Side-chain replacements in a nanobody against a Burkholderia GST N-terminal domain-containing protein

The surface covered by the nanobody ran from a short helix and its preceding loop across to neighbouring strands of the target, a GST N-terminal domain-containing protein from Burkholderia sp. lig30. All structures and binding effects here were predicted from modelled interfaces, and none was measured.

Target sequence: MLIKALRVGLGQLILLSDAVSRPRPQRRGAQGQANVEKEAARLSLYQFHSCPFCVKTRRALHRLNVPMTLHDAKNDPIARDRLLAGGGKIKVPCLHIQEEGQSRWLYESNAIIAYLEQRFAGIA

Starting nanobody sequence: QVQLQESGGGLVQAGGSLRLSCAASGSIPSIHDMTWYRQAPGKQREWVATMDFRGRTSYASSVEGRFTLSRDNAKNTVYLQMNSLKPEDTAVYYCNLYSRYNNYWGQGTQVTVSS

The two are predicted to dock like this:
């Protein structure tokens, strides 16, 4: 009971800290941002809302100005089943990459952020 | 190749109801999930409800008890019955078809709930 209450309280503090300290998003021309949106439609992120590693990943998405479909793997049992079946384990954050004929599940927040930077940071 | 067409959006007063439809056509994978998302101006796209290939449904907490998914397999169509609508439900509603290798989106249908 007490340990669960502390975890919930810490999760709320992390969310509040994120809300007041988010980095400014990257600005692009209209065509560049349209290209980002098209590429981002092939991606989705499985996450828990208050998980610190998920918050870190969402902060990177915000800075990169990348719209991302978010799946709630904590509260949506269908999303959780997809994550287990496709990625092999219920661990977040996990980026699901759906390119034509390919389905890739990328774990670990640092690897996900590196991938997102490689794919999106250079788009003007 | 899958095409999704949403319909049924419109303007409704708070407390009212709408039924959204998403009709799928083309080369529809035998195993797929159908999901509704919504996006209000200036906000991120938000998950609303999912129906998996077995017919199991799940709902976001903000809509649970008010929204109901159903489907007609003969028409490859899912429906989102939206009851007790609130101004906060105002958004463009998008249909999504998810399969192992492909993720298809419709163009969206506008739902506006006035107070």
């Amino acid at each position: 009971m007490l340990i669960k209450a502390l975890r919930v309280g810490l999760g709320q503090l992390i969310l509040l800290s994120d809300a007041v300290s988010r980095p400014r998003p990257q600005r692009r021309g209209a065509q560049g941002q349209a290209n980002v949106e098209k590429e981002a439609a092939r991606l989705s992120l499985y996450q828990f809302h208050s998980c610190p590693f998920c918050v870190k990943t969402r902060r990177a998405l915000h800075r990169l100005n990348v719209p991302m479909t978010l799946h709630d793997a904590k509260n949506d049992p269908i999303a959780r089943d997809r994550l287990l079946a496709g990625g092999g384990k219920i661990k977040v954050p996990c980026l699901h990459i759906q390119e034509e004929g390919q389905s890739r599940w990328l774990y670990e927040s640092n690897a996900i952020i590196a991938y997102l930077e490689q794919r999106f940071a250079g788009i003007a | 190749q899958v095409q999704l067409q949403e319909s049924g959006g419109g303007l409704v007063q708070a407390g009212g109801s709408l039924r959204l439809s998403c009709a799928a056509s083309g080369s529809i994978p035998s195993i797929h999930d159908m999901t509704w998302y919504r996006q209000a101006p200036g906000k991120q796209r938000e998950w609303v409800a999912t129906m998996d290939f077995r017919g199991r449904t799940s709902y976001a907490s903000s809509v649970e008890g008010r929204f109901t998914l159903s489907r007609d397999n003969a028409k490859n169509t899912v429906y989102l019955q939206m009851n007790s609508l609130k101004p906060e439900d105002t958004a463009v509603y998008y249909c999504n078809l998810y399969s192992r290798y492909n993720n298809y989106w419709g163009q969206g249908t506008q739902v506006t709930v006035s107070s």

Numbering is sequential along each chain and follows no antibody scheme. At the start, the binder's CDR1 and CDR2 faced target D76 and helix residues P77, I78, D81 and R82. CDR3 lay along target H96, Q98 and G101 to S103, while framework aromatics met target T69, H71 and D76. Each mutant was made from the running best, initially the starting design.

The first mutant was D33T in CDR1, where the aspartate lay against target R82 and formed a salt bridge with it. Against the running best, D33T was predicted to lose on binding by a wide margin. The mutant could not be placed reliably on the target. Threonine has no charge to offer an arginine, so the missing ion pair was the likely cause.

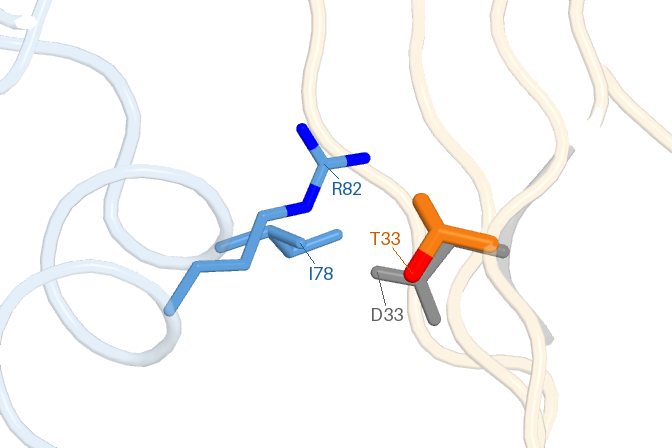
D33T near target I78 and R82, overlaid on the earlier pose, with the old side chain gray, the new one orange and target residues blue. Only one of the repeated predictions is pictured each time, with dashes for its possible hydrogen bonds; the discussion ignores those that don't recur across predictions.

D52Q replaced a CDR2 aspartate that rested against target I78. Think of D52Q as a large downgrade to predicted binding. No dependable binding mode emerged. The longer glutamine may have fitted poorly beside I78, or the aspartate may have helped shape CDR2.

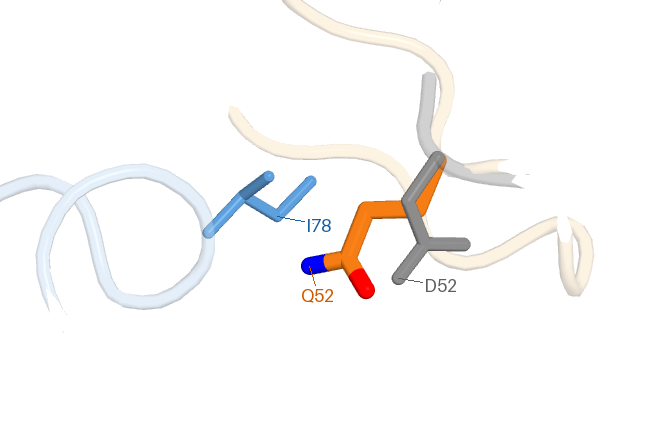
D52Q near target I78, overlaid on the earlier pose.

T50F changed another CDR2 residue in contact with target I78. I'd call T50F a heavy loser for modelled binding. Its position on the target was uncertain. Phenylalanine often suits an isoleucine partner, but this spot probably had too little room for a ring.

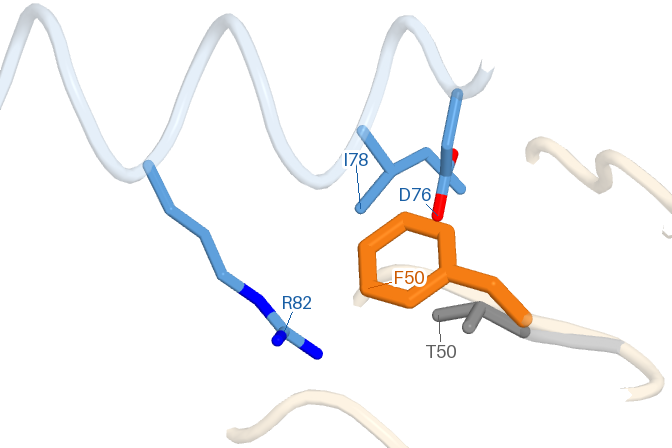
T50F near target D76, I78 and R82, overlaid on the earlier pose.

T57W altered a CDR2 threonine that only grazed target I78. The predicted outcome was a loss of binding. The tryptophan made no lasting contact with the target, so its bulk apparently bought nothing, though the contacts did not explain the decline.

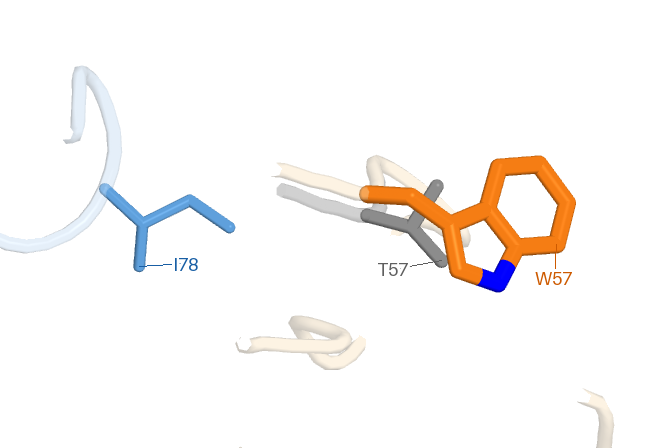
T57W beside target I78.

S99D was in CDR3, where the serine made a backbone hydrogen bond to target Q98. In the computational screen, S99D was predicted to weaken binding. The aspartate had no stable partner, and binder R100 lost its backbone bond to target S103 while binder Y101 left target G101 and Q102. New contacts elsewhere, including a hydrogen bond from binder T35 to target R82, did not compensate. The charge probably unsettled CDR3 along the strands.

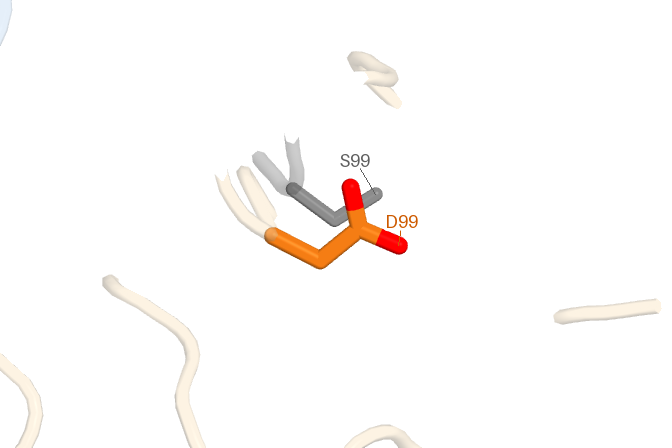
S99D, with no target residue close enough to draw.

R100Q changed the next CDR3 residue, which had a backbone hydrogen bond to target S103. The takeaway was that predicted binding improved greatly, and R100Q was carried forward. The glutamine kept that bond and added a backbone bond to target Q98. Binder Y98 moved from target R82 toward Y46, binder W47 reached target N75, and binder Y37 traded target T69 and H71 for a bond to the L70 backbone. A shorter, neutral side chain may have let the loop settle closer to the strands.

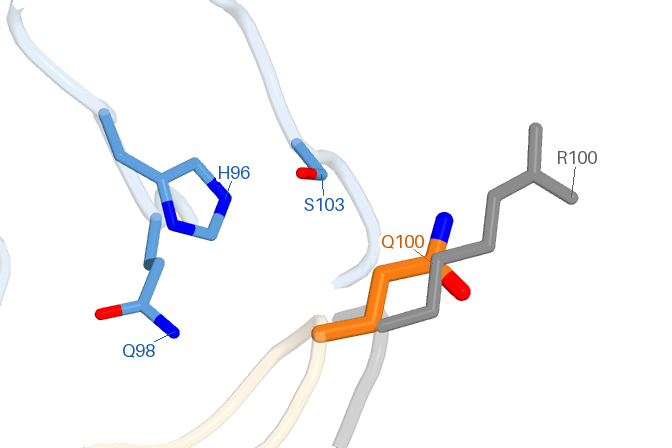
R100Q with target H96, Q98 and S103.

H32E replaced a CDR1 histidine that brushed target R82. Against the running best, now carrying Q100, it was predicted to lose badly on binding. The model found no convincing placement. An acid near an arginine can look attractive, but a second negative charge beside binder D33 may have disturbed the loop.

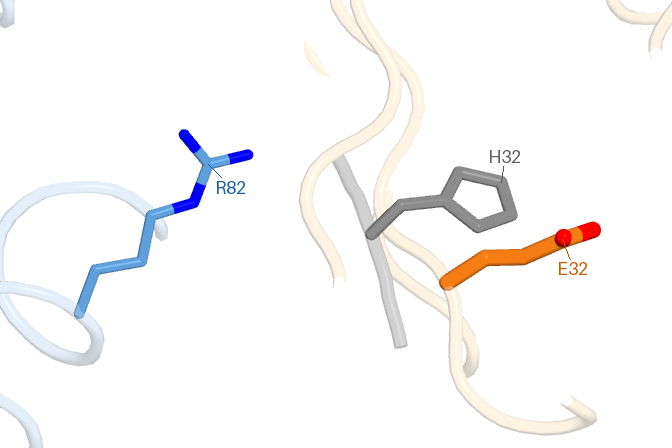
H32E beside target R82.

Y101G removed the CDR3 ring that lay over target G101, Q102 and S103. Think of it as a steep downgrade to computed binding. The glycine only skimmed target A41 to S44, H96 and Q98, and binder Y98 lost target Y46 and H71, although it regained R82. The tyrosine's broad surface had probably held the loop in place.

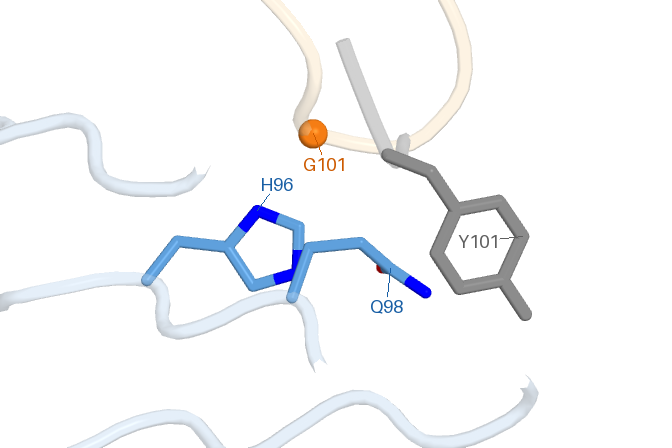
Y101G near target H96 and Q98, with the old binder overlaid on the new pose.

Y101H put a different ring in place of the same tyrosine over target G101 to S103. I'd call Y101H a loser by a long way for predicted binding. The nanobody shifted, leaving the histidine in faint contact with target residues including A85, G86 and S103, and binder R56 came off target I78. A smaller, more polar ring apparently could not supply the tyrosine's packing either.

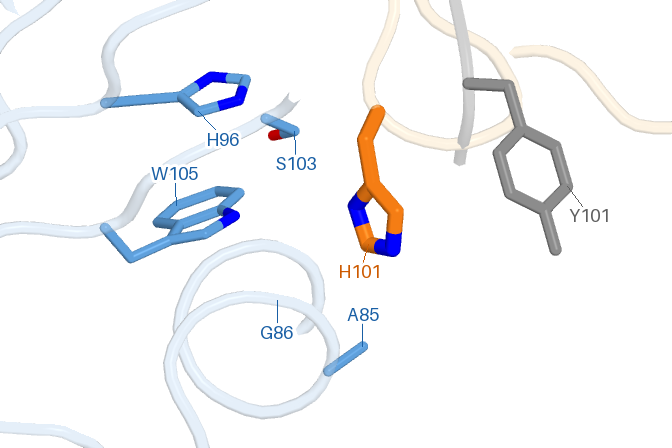
Y101H near target A85, G86, H96, S103 and W105, with the old binder overlaid on the new pose.

S99D was then tested alongside Q100, again replacing the serine bonded through its backbone to target Q98. The predicted outcome was a large loss of binding. The aspartate again found no lasting partner, and the nanobody moved, breaking the contacts of binder Y37, W47 and T50 with target L70, N75 and D76, respectively. Both backgrounds suggested that an acid fitted this stretch poorly.

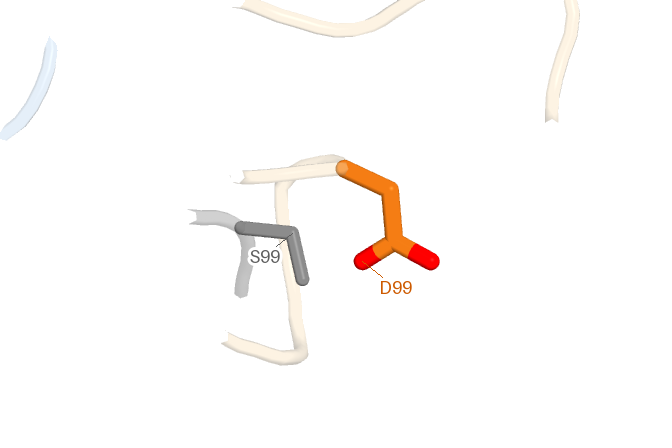
S99D, with no target residue near enough to be shown.

R56F replaced the CDR2 arginine that leaned on target I78 and formed a salt bridge with D81. In the screen, R56F was predicted to weaken binding severely. No trustworthy complex resulted. Phenylalanine could offer I78 a nonpolar surface, but probably left D81 without a partner.

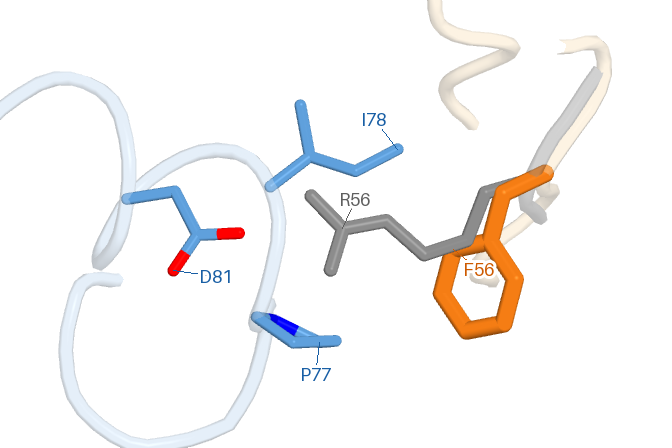
R56F near target P77, I78 and D81, overlaid on the earlier pose.

N102R changed a CDR3 asparagine in slight contact with target Q98. The takeaway was that modelled binding deteriorated sharply. The arginine merely grazed target Q98 and G101, and the nanobody shifted, with binder Y98 losing its hydrogen bond to target Y46 and binder R56 leaving target I78. As at position 100, a long cationic side chain may have hindered the seating of CDR3.

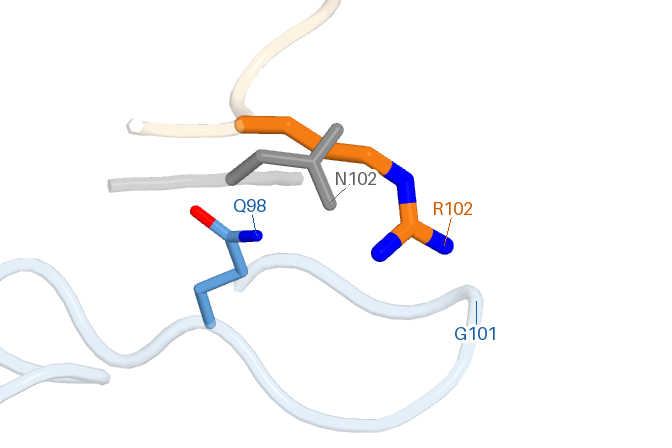
N102R with target Q98 and G101.

N96Y was at the base of CDR3, where the asparagine had no consistent contact with the target. Against the running best, N96Y was predicted to win on binding, and it was kept. The tyrosine settled against target T69 and H71. Binder Y37 regained target T69, binder D33 packed against target R82, and binder N103 hydrogen-bonded to target Q98. The ring likely filled space that asparagine was too short to occupy.

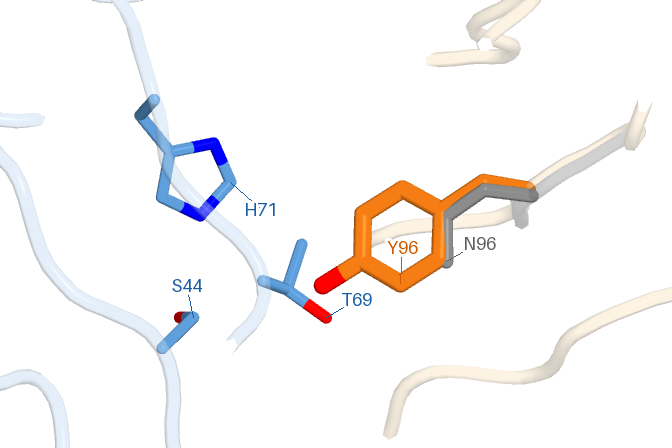
N96Y with target S44, T69 and H71.

T57W was next made in the design carrying Y96 and Q100, whose threonine still just reached target I78. Think of it as a downgrade to expected binding. The tryptophan touched I78 only lightly. As before, the larger side chain added no real packing, and the contacts left the loss unexplained.

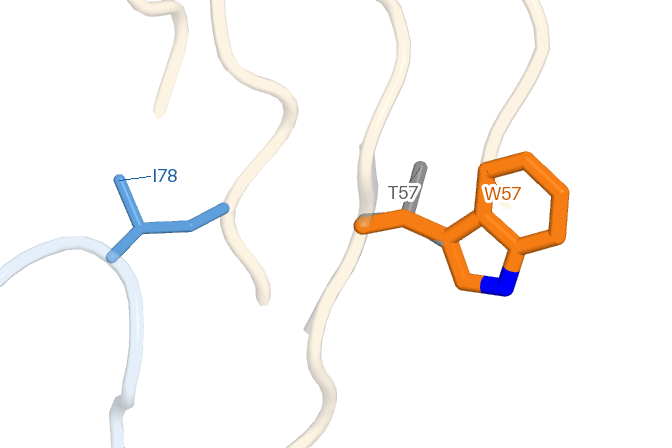
T57W next to target I78.

R56L offered an aliphatic replacement for the arginine that met target I78 and paired with D81. I'd call R56L a heavy loser for predicted binding. The mutant could not be positioned with confidence. Together with R56F, this suggested that nonpolar contact could not stand in for the charge pair.

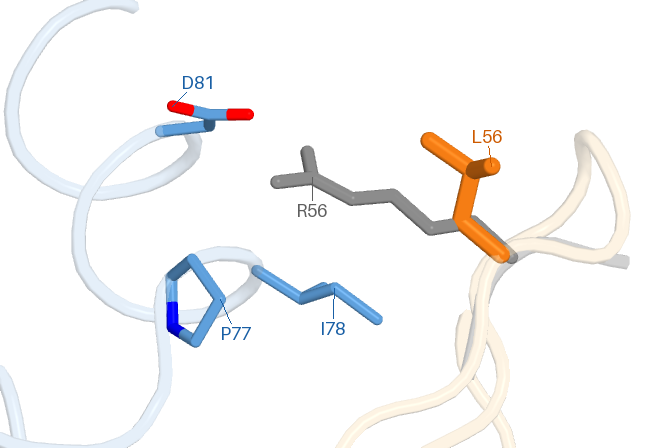
R56L near target P77, I78 and D81, overlaid on the earlier pose.

F53G removed a CDR2 ring that had only marginal contact with target R82. The computed outcome was a major loss of binding. The glycine made no persistent contact, binder D33 stopped packing against target R82, and binder Y98 lost its packing with target Y46 and H71. The phenylalanine may have braced the surrounding loops, which a flexible glycine could not do.

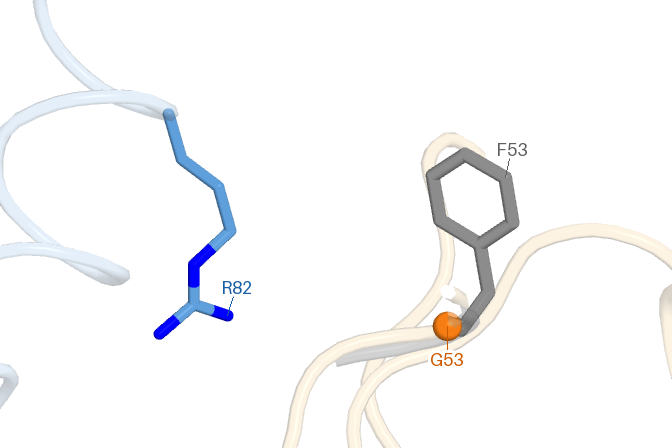
F53G beside target R82.

The best design overall was N96Y/R100Q, with a confidently modelled interface and predicted binding far better than that of the start.

Final nanobody sequence: QVQLQESGGGLVQAGGSLRLSCAASGSIPSIHDMTWYRQAPGKQREWVATMDFRGRTSYASSVEGRFTLSRDNAKNTVYLQMNSLKPEDTAVYYCYLYSQYNNYWGQGTQVTVSS

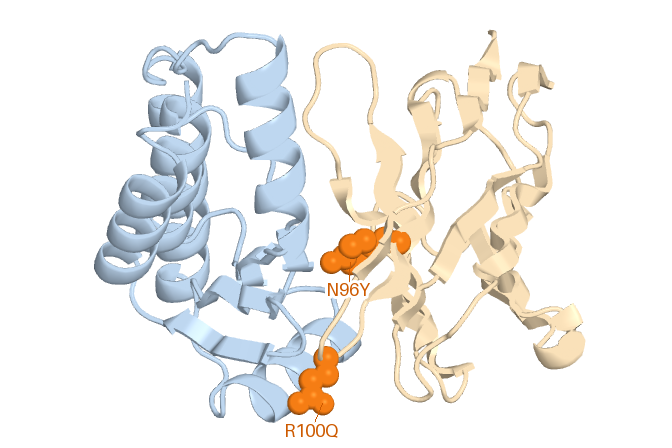
The whole final complex, with the target pale blue, the binder pale orange and the side chains that differ from the start as orange spheres.

On the target's helix, the predictions favored complementary charges: an acid at binder position 33 for target R82, and an arginine at 56 for target D81. The compact binder residues T50 and D52 suited target I78, while binder W47, T50 and S58 hydrogen-bonded to target D76. Across the strands, the favored binder had tyrosines at 96 for target T69 and H71, at 98 for target Y46, H71 and H96, and at 101 for target G101 to S103. Between them, serine at 99 and a neutral glutamine at 100 supported backbone bonds to target H96, Q98 and S103.

The predictions disfavored removing either salt bridge, enlarging binder positions 50, 52 or 57, placing acids at 32 or 99 or arginine at 100 or 102, and shrinking the rings at 53 or 101. Light contact with the target did not make a position safe to change, and added bulk was favored only at 96, where it reached target surface and packed against it.